# Side chains at the interface of a minibinder and a bacterial 5'-nucleotidase

The target was a bacterial 5'-nucleotidase, or possibly one domain of it. Enzymes of this kind remove phosphate from nucleotides.

Target sequence: MPIDFTNTLVVGISSRALFDLEEENKIFEEQGVVAFREFQKQHETTILKKGTGFHIVKALLNLNKFAIDDKRLVEVIVMSKNSPETGLRVLNSIIQYELDITRSAFTGGEPLYDYIDAFSVDLFLSKDEEDVQKVIDSNSASAAFNL

Starting binder, 94 residues: QRRFDLSDYDSGNFYDRLEEDFDDVIEGINRDDFSNFREFMAFVLQQMLEVVDAFLEDLDDEDGFDDDDDFDKEEFLDLFAIALRALIEFFGRR

The predicted pose of the binder on its target:
Amino acid sequence: MPIDFTNTLVVGISSRALFDLEEENKIFEEQGVVAFREFQKQHETTILKKGTGFHIVKALLNLNKFAIDDKRLVEVIVMSKNSPETGLRVLNSIIQYELDITRSAFTGGEPLYDYIDAFSVDLFLSKDEEDVQKVIDSNSASAAFNL
Amino acid sequence: QRRFDLSDYDSGNFYDRLEEDFDDVIEGINRDDFSNFREFMAFVLQQMLEVVDAFLEDLDDEDGFDDDDDFDKEEFLDLFAIALRALIEFFGRR
């Protein structure tokens, strides 16, 4: 693979690493997909709790204070296998927390690994151990961590 | 009176201090002092790693032995340090 000389660090993060979705996941596991989707609709405007990766991403995004000519040093791509209802909450929470994240990939349940190379992700953060291991095994990103 | 009540302590104060310390170490860095982007990023990330390491050292202080409820902070900082080290190596090789 040729060495990438772009002036941008690309961070891919799963929505479940960026935000804490344990309450929502518990509803899915205990009450099923219909109850889960209704819960997400009812709470569409309720801000998600911060996840383990939230402050890592926020700290890296702060490096954009060094940008020259509006060329960002750090780009964050939120990657999600979640339902559309969860995707709306993720986007709303990004806005309300004022995270400078403008890119997202909603896979509709497909593995996030397939999108790492397409988005030139350098650092991958996810709660899905299988996706992290596949990224490591494929050498697609410079680093991948299970949160 | 060294700490807030643990029942009232929220992780936001920890993260706010971490962000402030990051801002402090990077504030004096001038991008023009570096010959290329990769050297600049490696240096900046190294400064951030030194902040994370300092926070980890504070958590290991003997005075903090009764803070078992701080395990999430140590795990977070360990993970952050590992990610920073990987990124520093990535920029340093190119």

The target's site combined a helical stretch from His55 to Phe66, strand residues including Leu9, Leu123 and Phe145, and nearby loops. Three binder helices faced it.

Every structure and outcome here was computed by prediction, and none was measured in an assay. Each step was built on, and compared with, the best design so far, called the current lead.

## Step 1: I26V

On this prediction, I26V would make binding weaker. Ile26, in the binder's first helix, lay against the target's Phe66. Valine still touched Phe66 and added Lys65, but with one carbon fewer it may have covered the ring less well. The starting design remained the current lead.

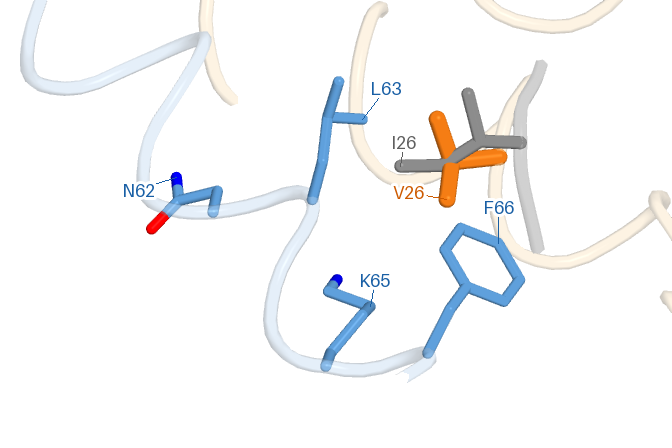
I26V beside Asn62, Leu63, Lys65 and Phe66, with the old side chain gray, the new one orange and target residues blue. Each close-up shows one of several predicted models, with close polar atoms joined by dashes; the text goes by what most predictions agree on, which may be fewer bonds.

## Step 2: F22M+F40W

With F22M+F40W present, the binder's hold was predicted to stay about the same. In the first helix, Met22 lost phenylalanine's contact with the target's Ala59. In the second, Trp40 kept the target's Leu73 but lost Phe66. The binder's Glu27 reached Phe66, perhaps compensating, while its Arg31 lost a hydrogen bond to that residue's backbone. Neither substitution was kept.

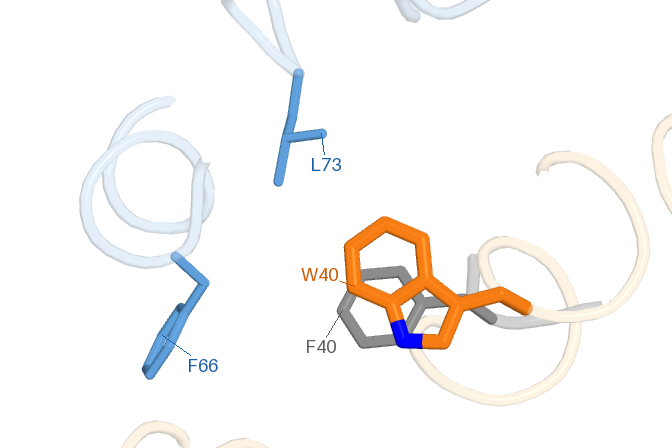
F40W with the target's Phe66 and Leu73.

## Step 3: L79Q

The expected effect of L79Q on binding was neutral. Leucine and glutamine both rested against the target's Leu147 from the third helix, suggesting that this contact did not require a fully nonpolar side chain. The current lead was unchanged.

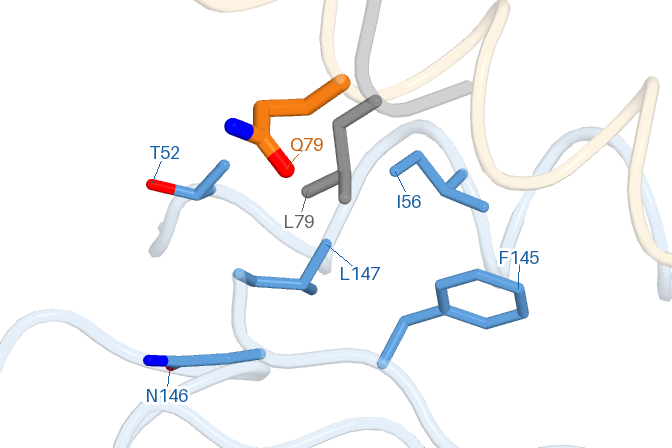
L79Q near the target's Ile56, Phe145 and Leu147.

## Step 4: M41Y

In the model, M41Y made binding much weaker. Met41, in the second helix, had reached the target's Leu9. Tyrosine met the target's Leu73 instead, the binder shifted, and its Phe37 lost Leu73. A rigid ring probably fitted poorly where a flexible chain had lain. It was discarded.

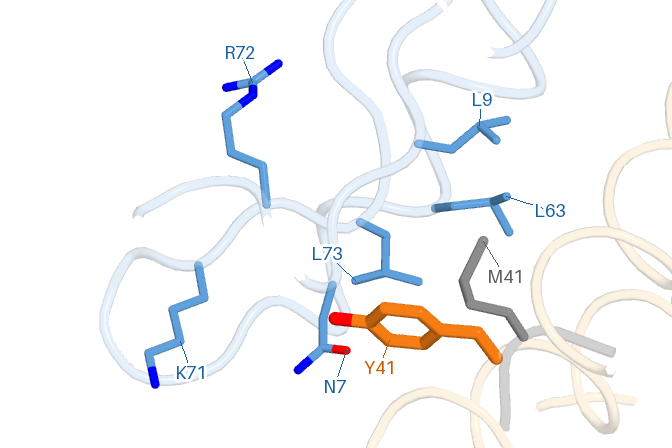
M41Y near the target's Leu9, Leu63 and Leu73.

## Step 5: Y15A+L79V

Given Y15A+L79V, the binder's hold was expected to loosen. Alanine in the first helix only grazed the target's His55, where tyrosine had rested, and Val79 traded the target's Leu147 for Ile56 and Phe145. The binder shifted, losing its salt bridge to the target's Lys58 and hydrogen bond to Asn62. Either smaller side chain could have been responsible, and both were dropped.

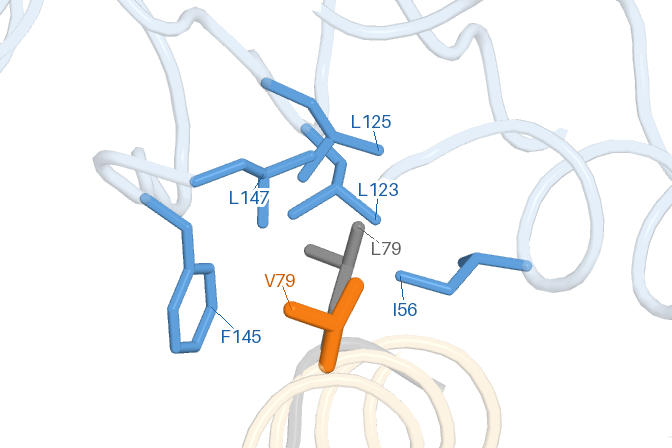
L79V near the target's Ile56, Phe145 and Leu147, with the old binder overlaid on the new pose.

## Step 6: L45F

The computed effect of L45F on binding was neutral. Leu45, in the second helix, had only brushed the target's Leu60 and Leu63. Phenylalanine engaged both, plus Leu9, but the binder's Met48 lost the target's Ala59. The added hydrophobic contact brought no clear gain, and leucine stayed.

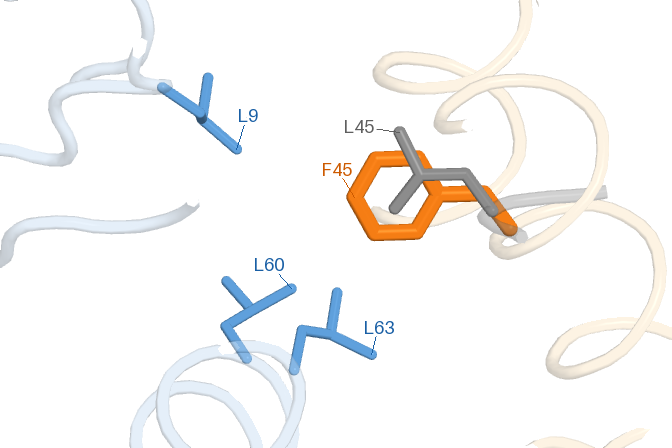
L45F with the target's Leu9, Leu60 and Leu63.

## Step 7: I26R+R31K

On this prediction, I26R+R31K would make binding much weaker. Arg26 still touched the target's Phe66 but brought positive charge close to its Lys65. Lys31, in a binder loop, retained the target's Ile68 but lacked arginine's hydrogen bond to the Phe66 backbone. The binder's Asp23 also lost the target's Asn62. Repulsion and lost hydrogen bonds plausibly combined, and the pair was rejected.

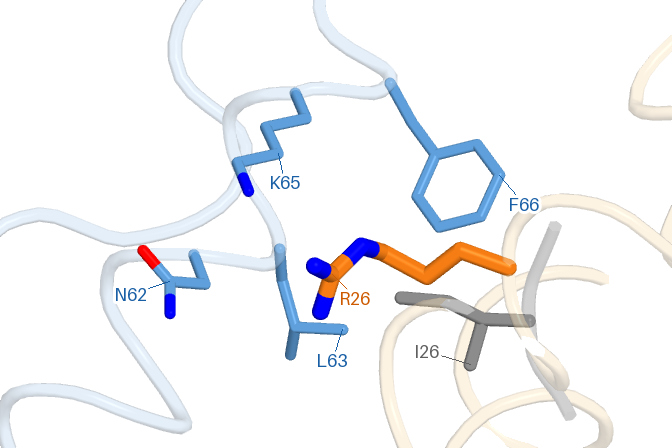
I26R near the target's Asn62, Lys65 and Phe66.

## Step 8: F37H

With F37H present, the binder's hold was predicted to loosen sharply. Phe37, in the second helix, had lain against the target's Asn7 and Leu73, whereas histidine touched Ile68. The binder shifted and lost hydrogen bonds to the target's Asn62 and Phe66. The larger, less polar ring had apparently anchored the pose, and it was retained.

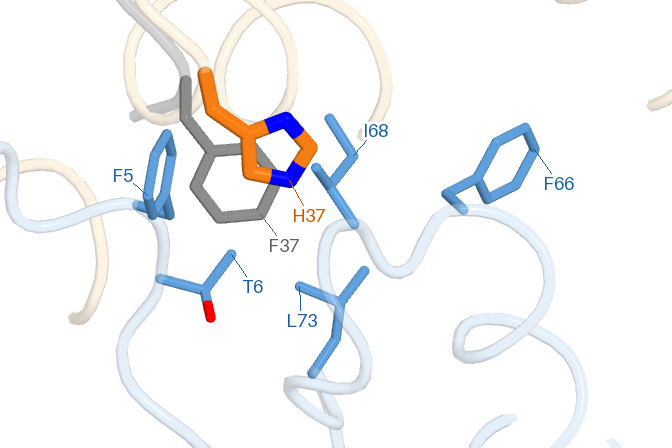
F37H near the target's Phe66, Ile68 and Leu73, with the old binder overlaid on the new pose.

## Step 9: R38K

The modelled effect of R38K on binding was neutral. Arg38, in the second helix, had no consistent partner, and lysine merely skimmed the target's Asn7. The swap conserved charge at a seemingly peripheral position and was not adopted.

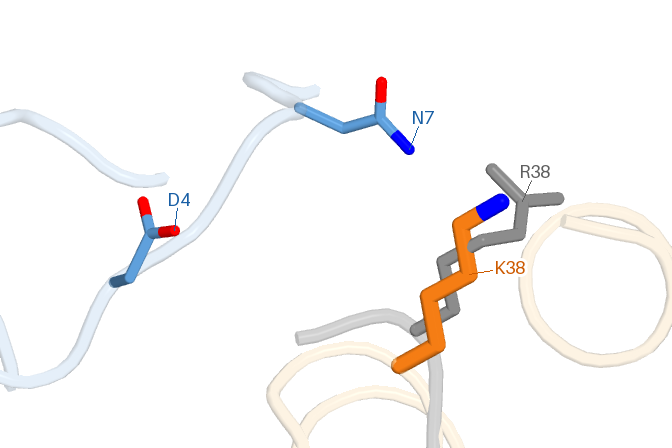
R38K near the target's Asp4 and Asn7.

## Step 10: D23G

By this calculation, D23G would make binding weaker. Asp23, in the first helix, had hydrogen-bonded to the target's Asn62, while glycine made no lasting contact. The missing bond was a likely cause, although glycine also tends to destabilize helices. Aspartate stayed.

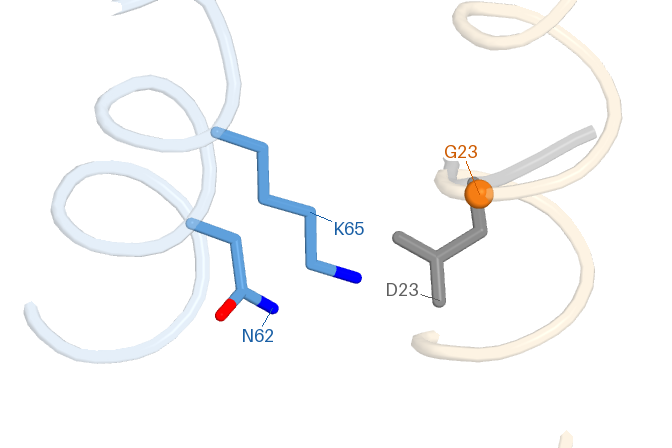
D23G with the target's Asn62 and Lys65.

## Step 11: I82E

Provided I82E was present, the binder's hold was expected to tighten. Isoleucine and glutamate both touched the target's Phe145 from the third helix, so the contacts did not explain the gain. Glutamate may have suited a partly exposed helical position better. This design became the current lead.

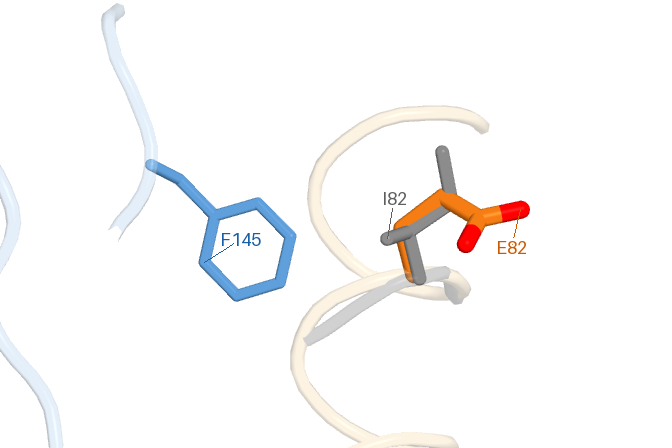
I82E beside the target's Phe145.

## Step 12: M41Y+F80Y

The predicted effect of M41Y+F80Y on binding was negative. Tyr41 abandoned the target's Leu9 for the region from Ala67 to Leu73, hydrogen-bonding to the backbones of Ile68 and Lys71. Tyr80, in the third helix, kept the target's Ile56 and Ala59 and added Leu60. These contacts belonged to a different pose, so they probably replaced the earlier fit more than they reinforced it. Neither substitution was kept.

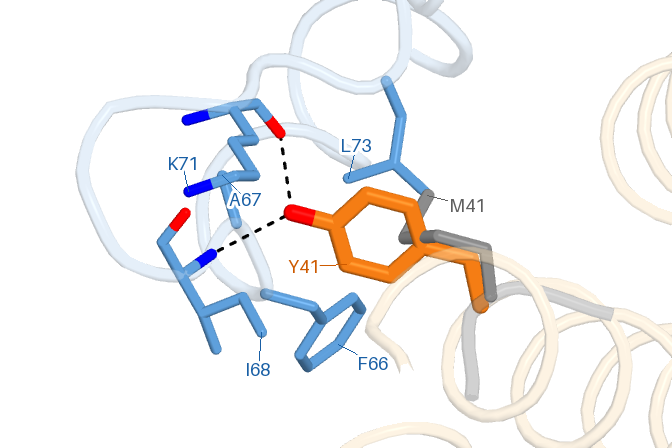
M41Y near the target's Ile68, Lys71 and Leu73, with the old binder overlaid on the new pose.

## Step 13: F90K

On this prediction, F90K would leave binding about the same. Phe90, in the third helix, had touched the target's Asp122 and Ser142. Lysine gave up Ser142 but formed a salt bridge with Asp122, perhaps an even trade for the ring's packing. The current lead stood.

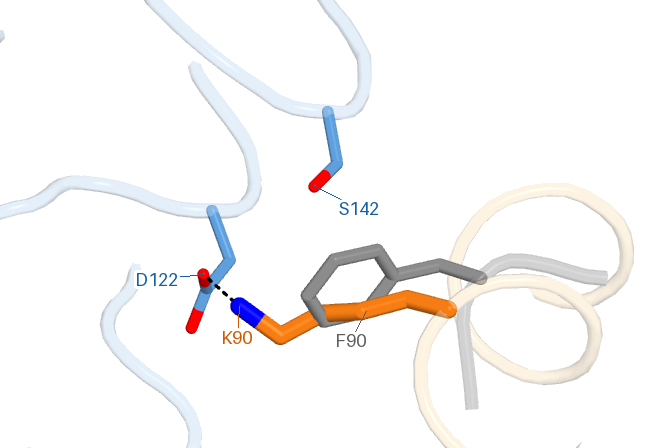
F90K with the target's Asp122 and Ser142.

## Step 14: M41F

With M41F present, the binder's hold was computed to loosen. Phenylalanine kept methionine's contact with the target's Leu9 and added Leu63 and Leu73, while the binder's Ala86 lost the target's Phe145. Tyrosine had also fared poorly here, which pointed to the ring's bulk or rigidity more than to its hydroxyl. Methionine was retained.

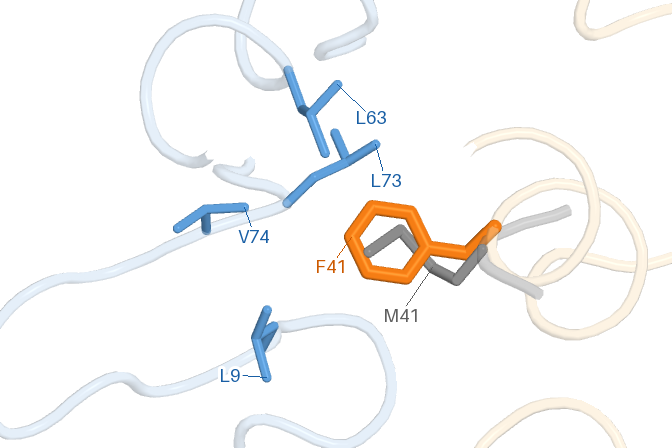
M41F among the target's Leu9, Leu63 and Leu73.

## Step 15: F40V+F76L

The expected effect of F40V+F76L on binding was strongly negative. Val40 kept the target's Phe66 but lost Leu73. Leu76, in the third helix, kept the target's Ile56 but lost His55. Removing two rings probably thinned the packing in both places, though their shares could not be separated. The pair was discarded.

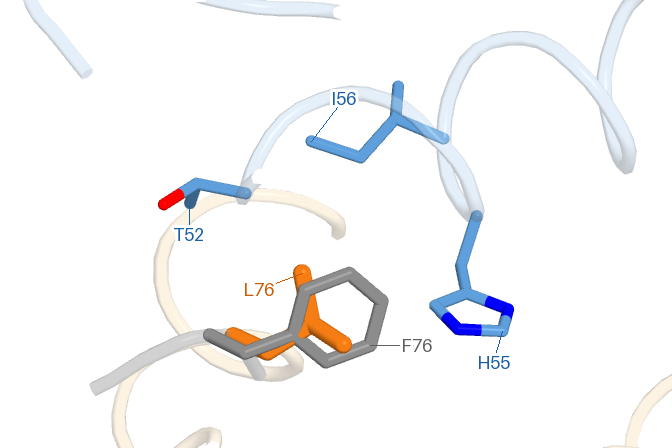
F76L near the target's Thr52, His55 and Ile56.

## Step 16: E27A+A83I

In the model, E27A+A83I made binding stronger. Position 27, in the first helix, had no regular target contact before or after. In the third helix, Ala83 had touched only the target's Phe145, whereas isoleucine also reached Ile56, Leu123 and Leu125. Filling this hydrophobic space was a plausible explanation, but neither substitution was tested alone. Both entered the current lead.

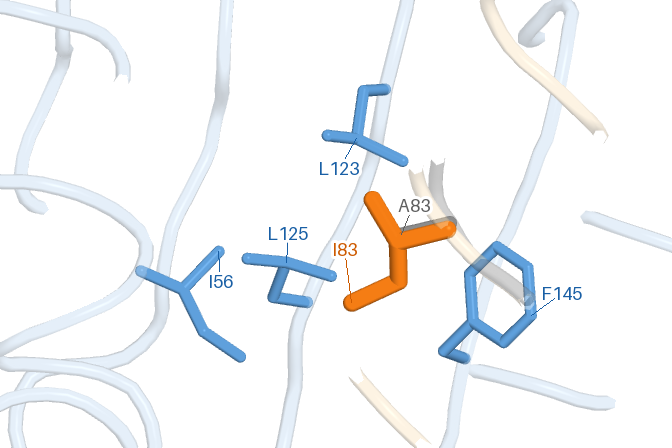
A83I among the target's Ile56, Leu123, Leu125 and Phe145.

## Step 17: L79Q+F90K

Given L79Q+F90K, the binder's grip was predicted to hold about steady. Gln79 exchanged leucine's contacts with the target's Phe145 and Leu147 for a hydrogen bond to the Asn146 backbone. Lys90 kept both of phenylalanine's target partners, forming a salt bridge with Asp122 and a hydrogen bond to Ser142. Polar bonds seemed to replace packing without improving on it, and neither substitution was kept.

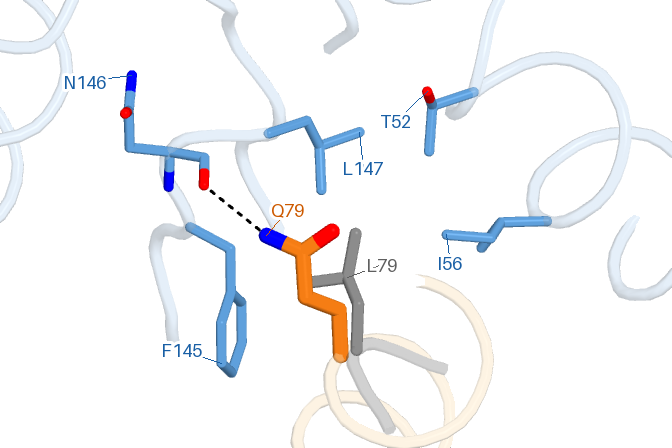
L79Q near the target's Phe145, Asn146 and Leu147.

## The final design

The best design was that of step 16, carrying E27A+I82E+A83I. It was predicted to bind more strongly than the start, with a confidently modelled interface.

Final sequence: QRRFDLSDYDSGNFYDRLEEDFDDVIAGINRDDFSNFREFMAFVLQQMLEVVDAFLEDLDDEDGFDDDDDFDKEEFLDLFAEILRALIEFFGRR

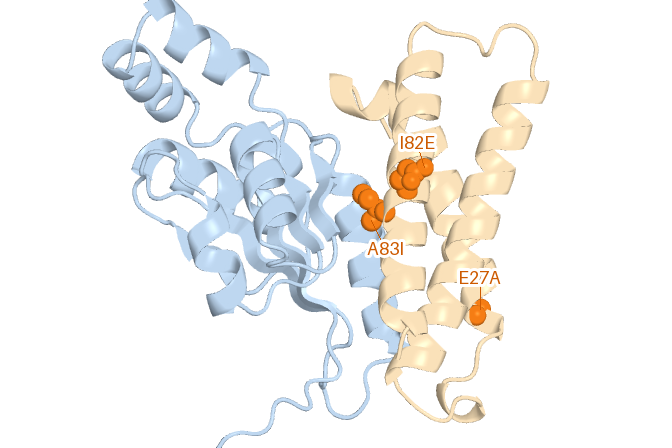
The final complex, with the target pale blue, the binder pale orange and side chains that differ from the start as orange spheres.

## What the target wanted from a binder

The predictions favored a hydrophobic center, with the binder's Phe37 against the target's Asn7 and Leu73, a flexible methionine at binder position 41, and Ile26 against the target's Phe66. Paired substitutions also supported keeping rings at binder positions 40 and 76, and placing isoleucine at 83 among the target's Ile56, Leu123, Leu125 and Phe145.

Around that center, they favored the binder's Asp23 bonded to the target's Asn62, and glutamate over isoleucine at binder position 82. The binder tolerated glutamine at 79, lysine at 38 or 90, and phenylalanine at 45, all without clear gain.

The binder changes to avoid, on these predictions, were rings at 41, histidine at 37, glycine at 23 and valine at 26. Shrinking 15 and 79 together, or 40 and 76 together, was also unfavorable, as probably was placing positive charge beside the target's Lys65.